Scientist: The target is a Desulfitobacterium protein, the cytotoxic translational repressor of a toxin-antitoxin stability system: MNEFQKEGECVYLVLMTKTADRELNKLPSDIRHKIESSILGLKTWQGNIIKLSGTKNEYRLREGKYRVLFILENGTLYIAGIDDRKDVYRKRG

The starting design is a nanobody: QVQLQESGGGLVQAGGSLRLSCAVSGIPVNRLLVYWYRQAPGKQRELVAIILPDGSTKYADSAKGRFTISRDNTKNTVYLQMDNLKPEDTAVYYCNAHTLYAEYWGQGTQVTVSS

A model of the two together, with the target as the first chain:
């Protein structure tokens, strides 16, 4: 449970890593804006969110063919990377 | 540069209505996550309503059924329609907007609901 949750509120802090920021900025602008909007939705836990099995706090957010990997820690979502969903598999942890 | 300006506050009798506006300059409003917050004297700031870039909305329990957040992309403005106002709704109302990289606040607009 997110410790920043209050009655009737679900608000998370979202932080972009340098790696995720660079990956995002390589994308064409229309795709980049779509992914940015989807990542913003995570501030309220909105989106196609999947928790990665076998991990403590790793998640994926799907946007079209893309996957946004993020880590939840103490009410903060750290955006770790953006992958093409083709050939997505769990990395050995 | 991104700026937010609230307007539409004022004095209203209990049971009345107000529409607050948050005019946005410097970025298309549909690229923002926009919150309405309010803060009454001596109380913590509280979230009232949220509009996401895709247009979906969320409400605090105190606002459900009485308040409506909306957006007009051609006027680049977010609204908070407040109906059936109660004295406990008296507060300064703030719009707060987020990109992935920055957070912006307006100066606030006072809403006073008399009994």
């Amino acid at each position: 449970m997110n410790e920043f949750q209050k009655e009737g509120e679900c608000v998370y802090l979202v932080l972009m890593t340098k790696t995720a920021d660079r990956e995002l900025n390589k994308l064409p602008s229309d795709i980049r804006h779509k992914i940015e909007s989807s990542i913003l939705g995570l501030k309220t836990w909105q989106g196609n969110i999947i928790k990665l099995s076998g991990t403590k706090n790793e998640y994926r957010l799907r946007e079209g063919k893309y996957r946004v990997l993020f880590i939840l820690e103490n009410g903060t979502l750290y955006i770790a990377g953006i992958d093409d969903r083709k050939d997505v598999y769990r990395k050995r942890g | 540069q991104v700026q937010l300006q609230e307007s539409g506050g004022g004095l209203v009798q209990a049971g009345g209505s107000l529409r607050l506006s948050c005019a946005v300059s410097g970025i298309p409003v549909n690229r923002l996550l926009v919150y309405w917050y309010r803060q009454a004297p001596g109380k913590q700031r509280e979230l009232v309503a949220i509009i996401l870039p895709d247009g979906s909305t969320k409400y605090a329990d105190s606002a459900k059924g009485r308040f409506t957040i909306s957006r007009d992309n051609t006027k680049n403005t977010v609204y908070l329609q407040m109906d059936n106002l109660k004295p406990e709704d008296t507060a300064v109302y703030y719009c707060n907007a987020h990109t992935l990289y920055a957070e912006y606040w307006g100066q606030g607009t006072q809403v006073t609901v008399s009994s």

How does it sit?

Colleague: Every structure and effect on binding here is a model's prediction, untested by any assay. Numbering runs sequentially along each chain, with no antibody scheme.

In CDR3, Leu100 nestles among target Met16, Glu36, Ile39 and Leu40, Tyr101 meets target Met16 and Asp21, and His98 leans on target Lys43. In CDR1, Arg31 hydrogen-bonds to target His33, while Leu33 and Tyr35 touch target Lys43 and Val11, respectively. CDR2 covers target Ser37, Leu40, Thr44 and Gln46.

Scientist: What happens with valine in place of Leu100 and arginine in place of Tyr101?

Colleague: Predicted affinity is higher, so this variant becomes the reference, on which further mutations are built and judged. Valine keeps leucine's partners. Arginine gives up tyrosine's contact with target Met16 but forms salt bridges with target Asp21 and Glu36 and a hydrogen bond to target Asn25. A positive charge plausibly suits that acidic pair. However, the pose also shifts, adding contacts with target Phe4 and Leu40, and neither mutation can be credited alone.

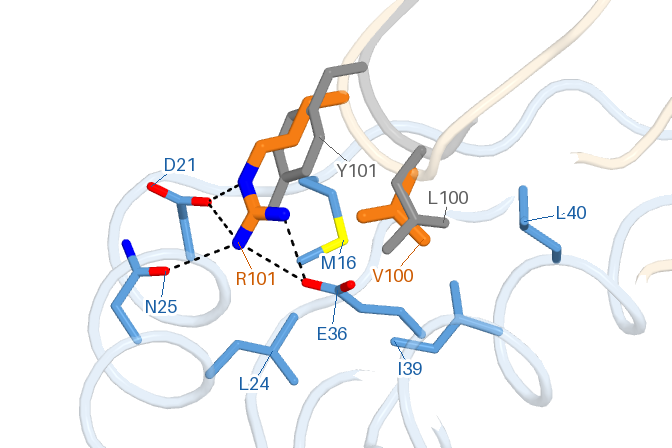
Valine in place of Leu100 and arginine in place of Tyr101, with old side chains gray, new ones orange, and target residues including Met16, Asp21 and Glu36 blue. These views use one predicted model apiece and draw its polar contacts as dashes; the discussion ignores those that don't recur across predictions.

Scientist: And histidine in place of Leu52, in CDR2?

Colleague: The calculation favors it, and it joins the reference. Histidine keeps leucine's contact with target Gln46 and also touches and hydrogen-bonds to target Thr44. A polar ring seems to suit these polar neighbors, even though binder Arg101 loses its bond to target Asn25.

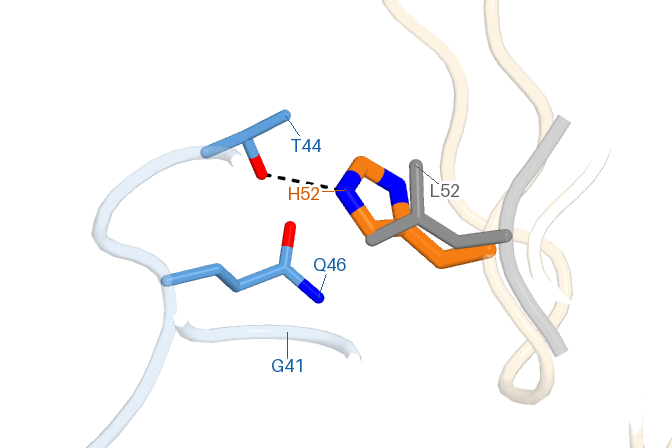
Histidine in place of Leu52, with target Gly41, Thr44 and Gln46.

Scientist: What about tryptophan in place of Tyr59 in CDR2, with lysine in place of Thr99 in CDR3?

Colleague: Predicted affinity is much lower. Tyr59 has no stable partner, whereas tryptophan reaches target Asn2 and makes a backbone hydrogen bond with target Gln5. Position 99 only grazes target Leu40 either way. Target Thr44 gains a hydrogen bond from binder Lys58 but loses its packing against binder His52. These contacts do not explain so large a drop.

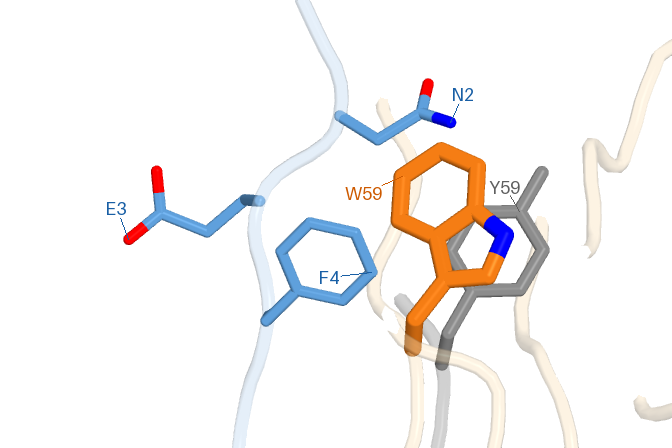
Tryptophan in place of Tyr59, with target Asn2, Glu3 and Phe4.

Scientist: Glycine in place of both Tyr35 and Val100?

Colleague: The pair is strongly disfavored, and the model cannot place the nanobody reliably. Glycine removes the side chains that meet target Val11 and the hydrophobic patch around target Ile39. Lost packing or a looser backbone could be responsible.

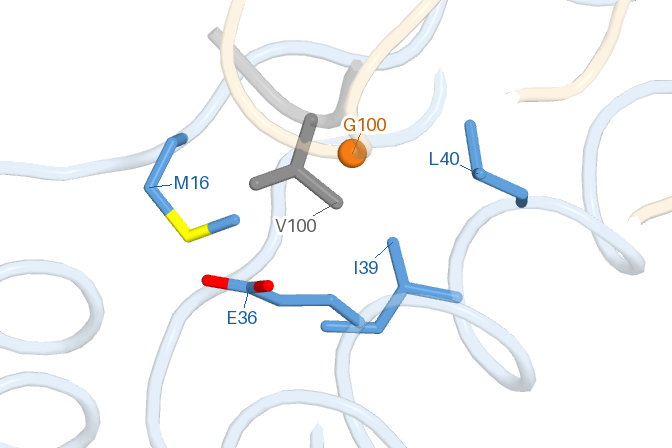
Glycine in place of Val100, with target Met16, Glu36, Ile39 and Leu40.

Scientist: Threonine in place of Asn30, in CDR1?

Colleague: Predicted affinity is essentially unchanged, and the reference keeps asparagine. Both residues merely brush target Ser37, so little seems to be at stake.

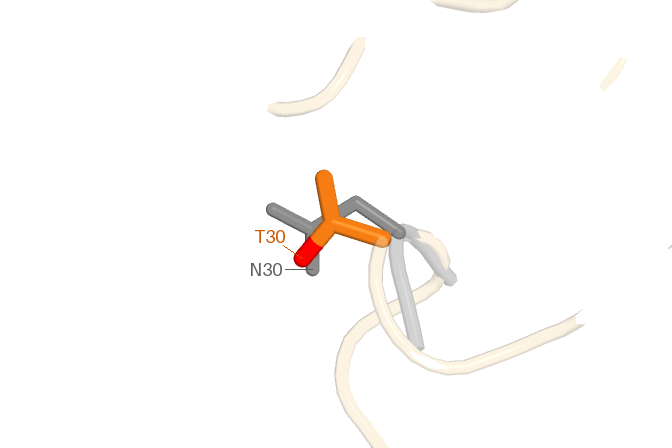
Threonine in place of Asn30, with no target residue near enough to draw.

Scientist: How about lysine in place of Tyr35 and aspartate in place of His98?

Colleague: This variant is favored by the calculation, and both mutations carry forward. Aspartate stays against target Lys43, as histidine does, and adds a salt bridge. Lysine gives up tyrosine's contact with target Val11 without finding a lasting replacement. Charge pairing is a tempting explanation, but this variant does not separate the mutations.

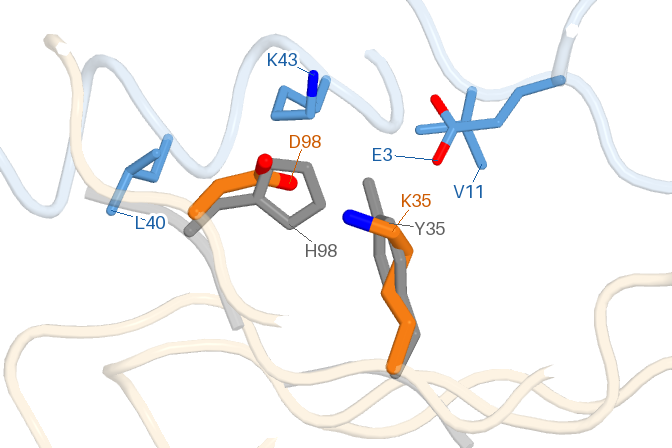
Aspartate in place of His98 and lysine in place of Tyr35, with target Glu3, Val11, Leu40 and Lys43.

Scientist: Tyrosine in place of Leu32 in CDR1, with leucine in place of Asp54 in CDR2?

Colleague: Predicted affinity falls sharply, and no dependable binding arrangement emerges. The original residues only skim target Leu40 and Gln46, respectively, so lost contacts hardly account for it. The loops' own shapes may suffer.

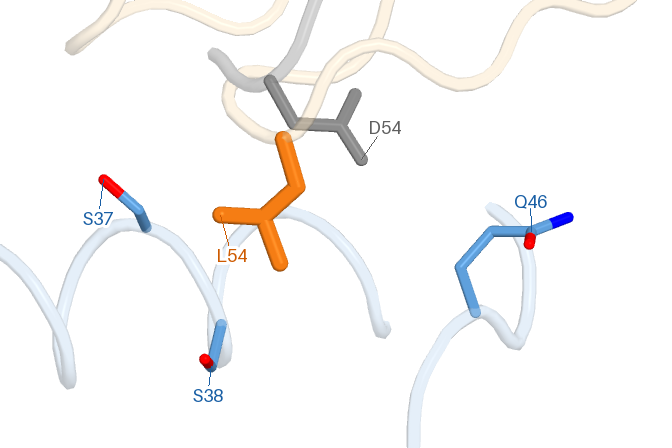
Leucine in place of Asp54, with target Ser37, Ser38 and Gln46.

Scientist: And isoleucine in place of Asp54, alone?

Colleague: Predicted affinity is lower. Aspartate's faint contact with target Gln46 disappears, and isoleucine finds no steady partner. Both variants with a hydrophobic residue here lose ground, which suggests a preference for a polar one.

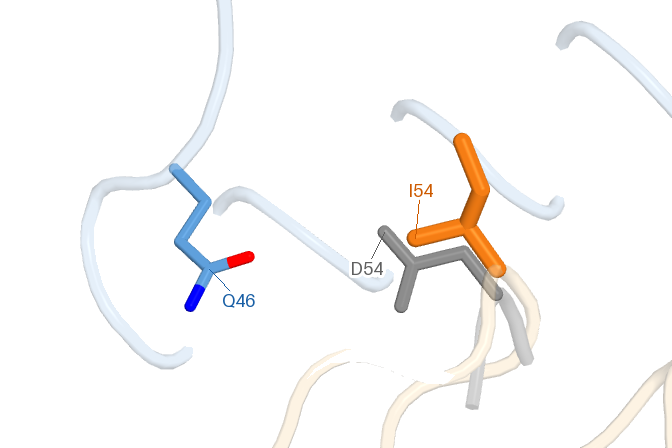
Isoleucine in place of Asp54, with target Gln46.

Scientist: What comes of serine in place of Arg31 and proline in place of Asp98?

Colleague: The calculation strongly disfavors them and leaves the pose uncertain. Serine is probably too short to copy arginine's hold on target His33, while proline cannot form the salt bridge to target Lys43 and may distort CDR3.

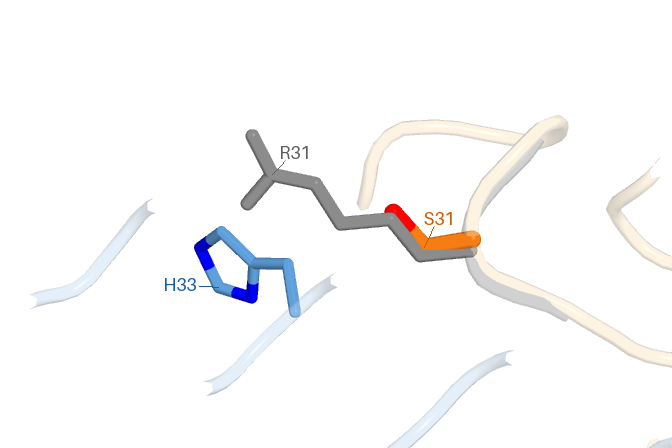
Serine in place of Arg31, laid onto the earlier design's pose, with target His33.

Scientist: Leucine in place of Arg31 and tryptophan in place of Asp98?

Colleague: Predicted affinity is far lower. Leucine still touches target His33, but without the hydrogen bond. Tryptophan lies against target Lys43 and reaches target Leu13, but the salt bridge is gone. Either lost polar interactions or added bulk could matter.

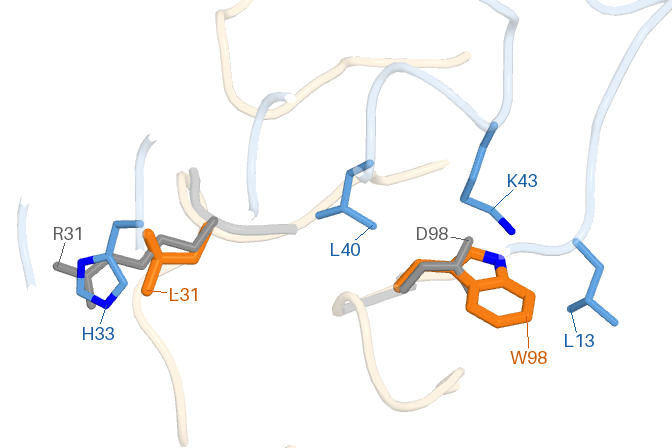
Tryptophan in place of Asp98 and leucine in place of Arg31, with target Leu13, His33, Leu40 and Lys43.

Scientist: Alanine in place of Ile50, in CDR2?

Colleague: That is heavily disfavored by the calculation. Isoleucine only lightly meets target Val11 and Thr44, and alanine holds neither. Nearby, binder Pro53 loses target Leu40 while binder His52 picks up target Gly41, so isoleucine's bulk may help position the loop.

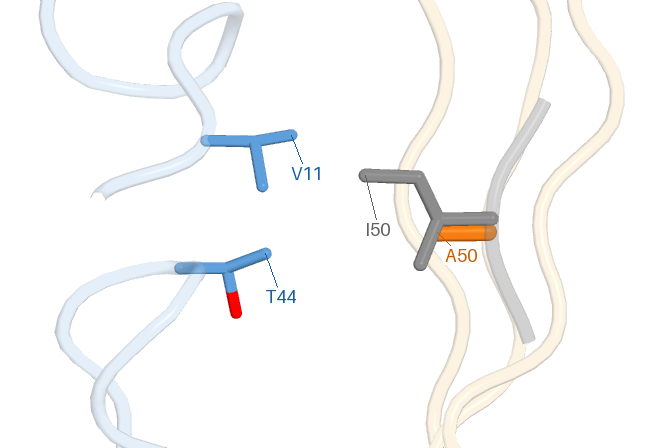
Alanine in place of Ile50, with target Val11 and Thr44.

Scientist: Arginine in place of Leu33, together with threonine in place of Asp98?

Colleague: Computed affinity is much lower, with no trustworthy pose. In the reference, Leu33 rests against target Leu40 and Lys43, and Asp98 pairs with that lysine. Adding a positive charge there while removing a negative one could cause repulsion.

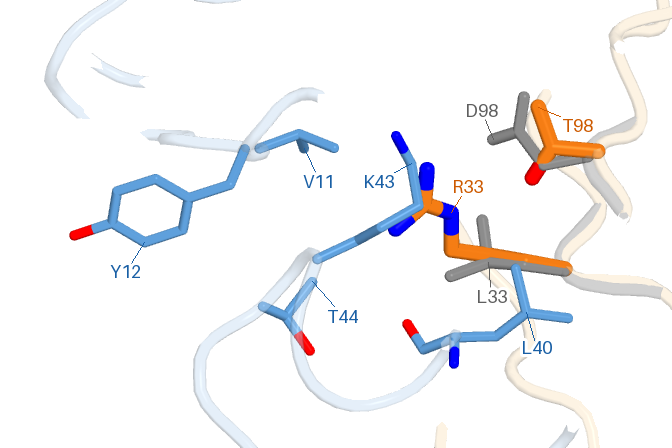
Arginine in place of Leu33 and threonine in place of Asp98, laid onto the earlier design's pose, with target Val11, Leu40 and Lys43.

Scientist: What about glutamine in place of Lys58 in CDR2, and leucine in place of Val100?

Colleague: Predicted affinity drops a long way. Glutamine touches target Thr44 as lysine does, and leucine keeps valine's partners, so the contacts offer no explanation.

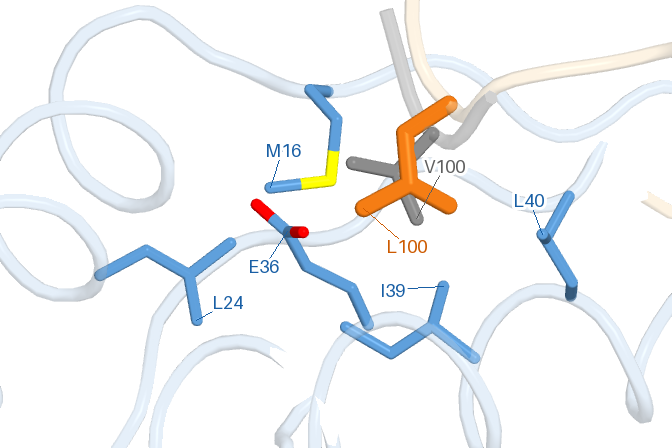
Leucine in place of Val100, with target Met16, Glu36, Ile39 and Leu40.

Scientist: Threonine in place of Lys58 and phenylalanine in place of Val100?

Colleague: The calculation strongly disfavors this variant. Threonine trades contact with target Thr44 for a hydrogen bond to target Gln46. Phenylalanine keeps target Met16 and Ile39 and reaches target Leu24, but loses target Glu36 and Leu40. The ring may fit poorly, though losing the lysine could also be costly.

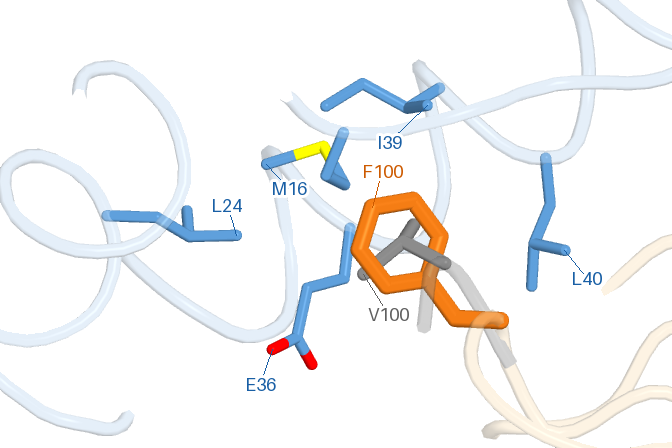
Phenylalanine in place of Val100, with target Met16, Leu24, Glu36, Ile39 and Leu40.

Scientist: Phenylalanine in place of Leu32 and asparagine in place of Lys58?

Colleague: Predicted affinity is far lower. Position 32 still grazes target Leu40 and position 58 still meets target Thr44, leaving the cause unclear. Every variant replacing Leu32 or Lys58 fares badly, but each carries a second mutation.

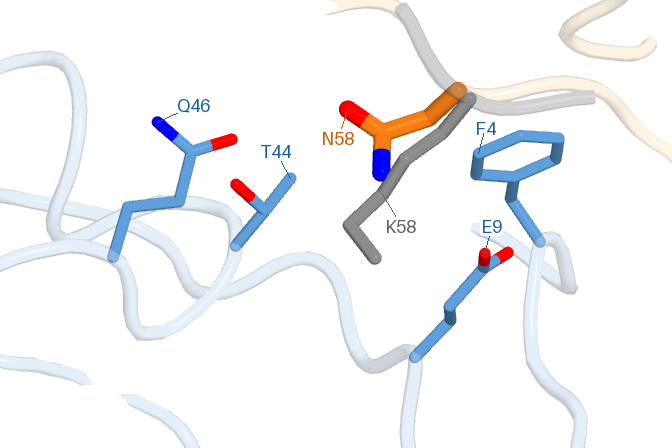
Asparagine in place of Lys58, with target Phe4, Glu9, Thr44 and Gln46.

Scientist: Serine in place of Asp98?

Colleague: Predicted affinity is about level, and aspartate stays in the reference. Serine remains against target Lys43 without the salt bridge. That bridge therefore looks dispensable, which weakens it as the explanation for the earlier gain.

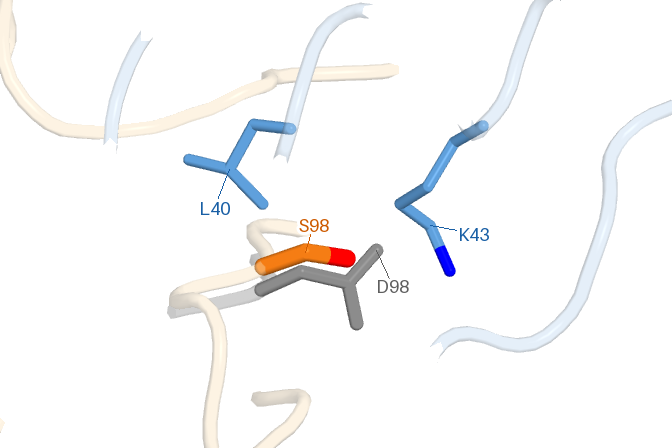
Serine in place of Asp98, with target Leu40 and Lys43.

Scientist: And proline in place of Asp98, by itself?

Colleague: It is strongly disfavored, and the model settles on no clear pose. Since serine is tolerated, losing the charge pair with target Lys43 is an unlikely cause. Proline more probably constrains the CDR3 backbone, and it could suffice to explain the earlier drop alongside binder Ser31.

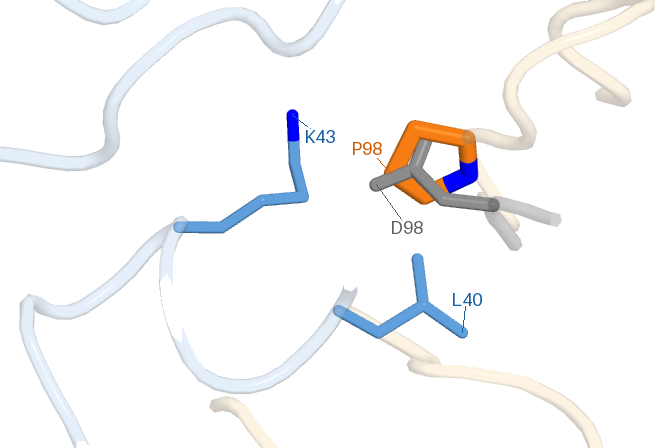
Proline in place of Asp98, laid onto the earlier design's pose, with target Leu40 and Lys43.

Scientist: Glutamate in place of Tyr59 and serine in place of Arg101?

Colleague: Predicted affinity is lower. Neither residue at 59 engages the target consistently. Serine loses arginine's salt bridges to target Asp21 and Glu36, along with the hydrogen bond to target Asn25, which is present again in this reference. Those losses are a likely cause, although glutamate may contribute.

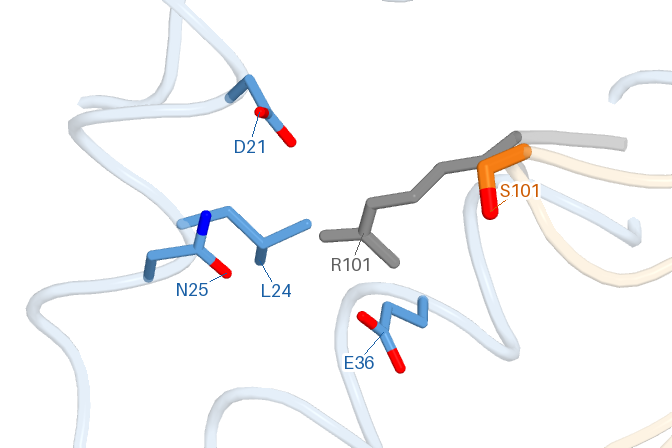
Serine in place of Arg101, with target Asp21, Leu24, Asn25 and Glu36.

Scientist: Which design comes out best overall?

Colleague: The one carrying Lys35, His52, Asp98, Val100 and Arg101: QVQLQESGGGLVQAGGSLRLSCAVSGIPVNRLLVKWYRQAPGKQRELVAIIHPDGSTKYADSAKGRFTISRDNTKNTVYLQMDNLKPEDTAVYYCNADTVRAEYWGQGTQVTVSS

Its predicted affinity is far higher than the starting design's, and its interface is modelled with confidence, although framework Asp61 lies near the like-charged target Glu9.

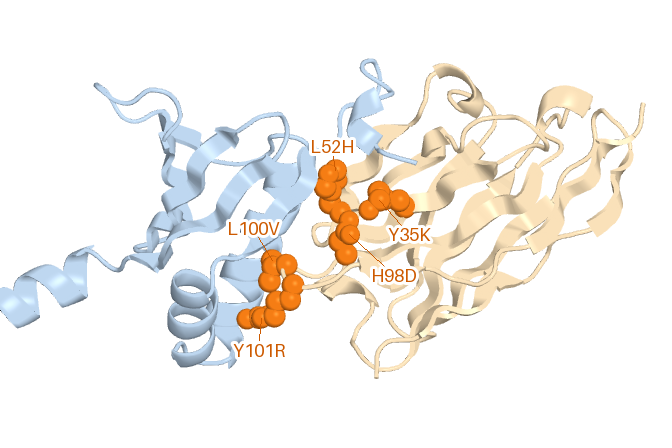
The final complex, with the target pale blue, the binder pale orange, and side chains that differ from the start as orange spheres.

Scientist: So what does this target want from a binder?

Colleague: The predictions favor a compact hydrophobic residue at 100 against target Met16, Ile39 and Leu40, together with arginine at 101 for target Asp21 and Glu36. At 52, they favor histidine, which hydrogen-bonds to target Thr44 and is the only gain traced to a single mutation. At 98, beside target Lys43, a small polar residue serves, either aspartate or serine.

The favored design also keeps Arg31 on target His33, Leu33 and Pro53 on target Leu40, Ser56 bonded to target Gln46, and Lys58 on target Thr44.

The predictions argue against proline at 98, alanine at 50 and isoleucine at 54, so even positions with little target contact deserve care. Glycine or larger residues at 100, tryptophan at 98, arginine at 33, aromatics at 32 and replacements for Arg31 or Lys58 also look risky, though that evidence comes only from paired mutations.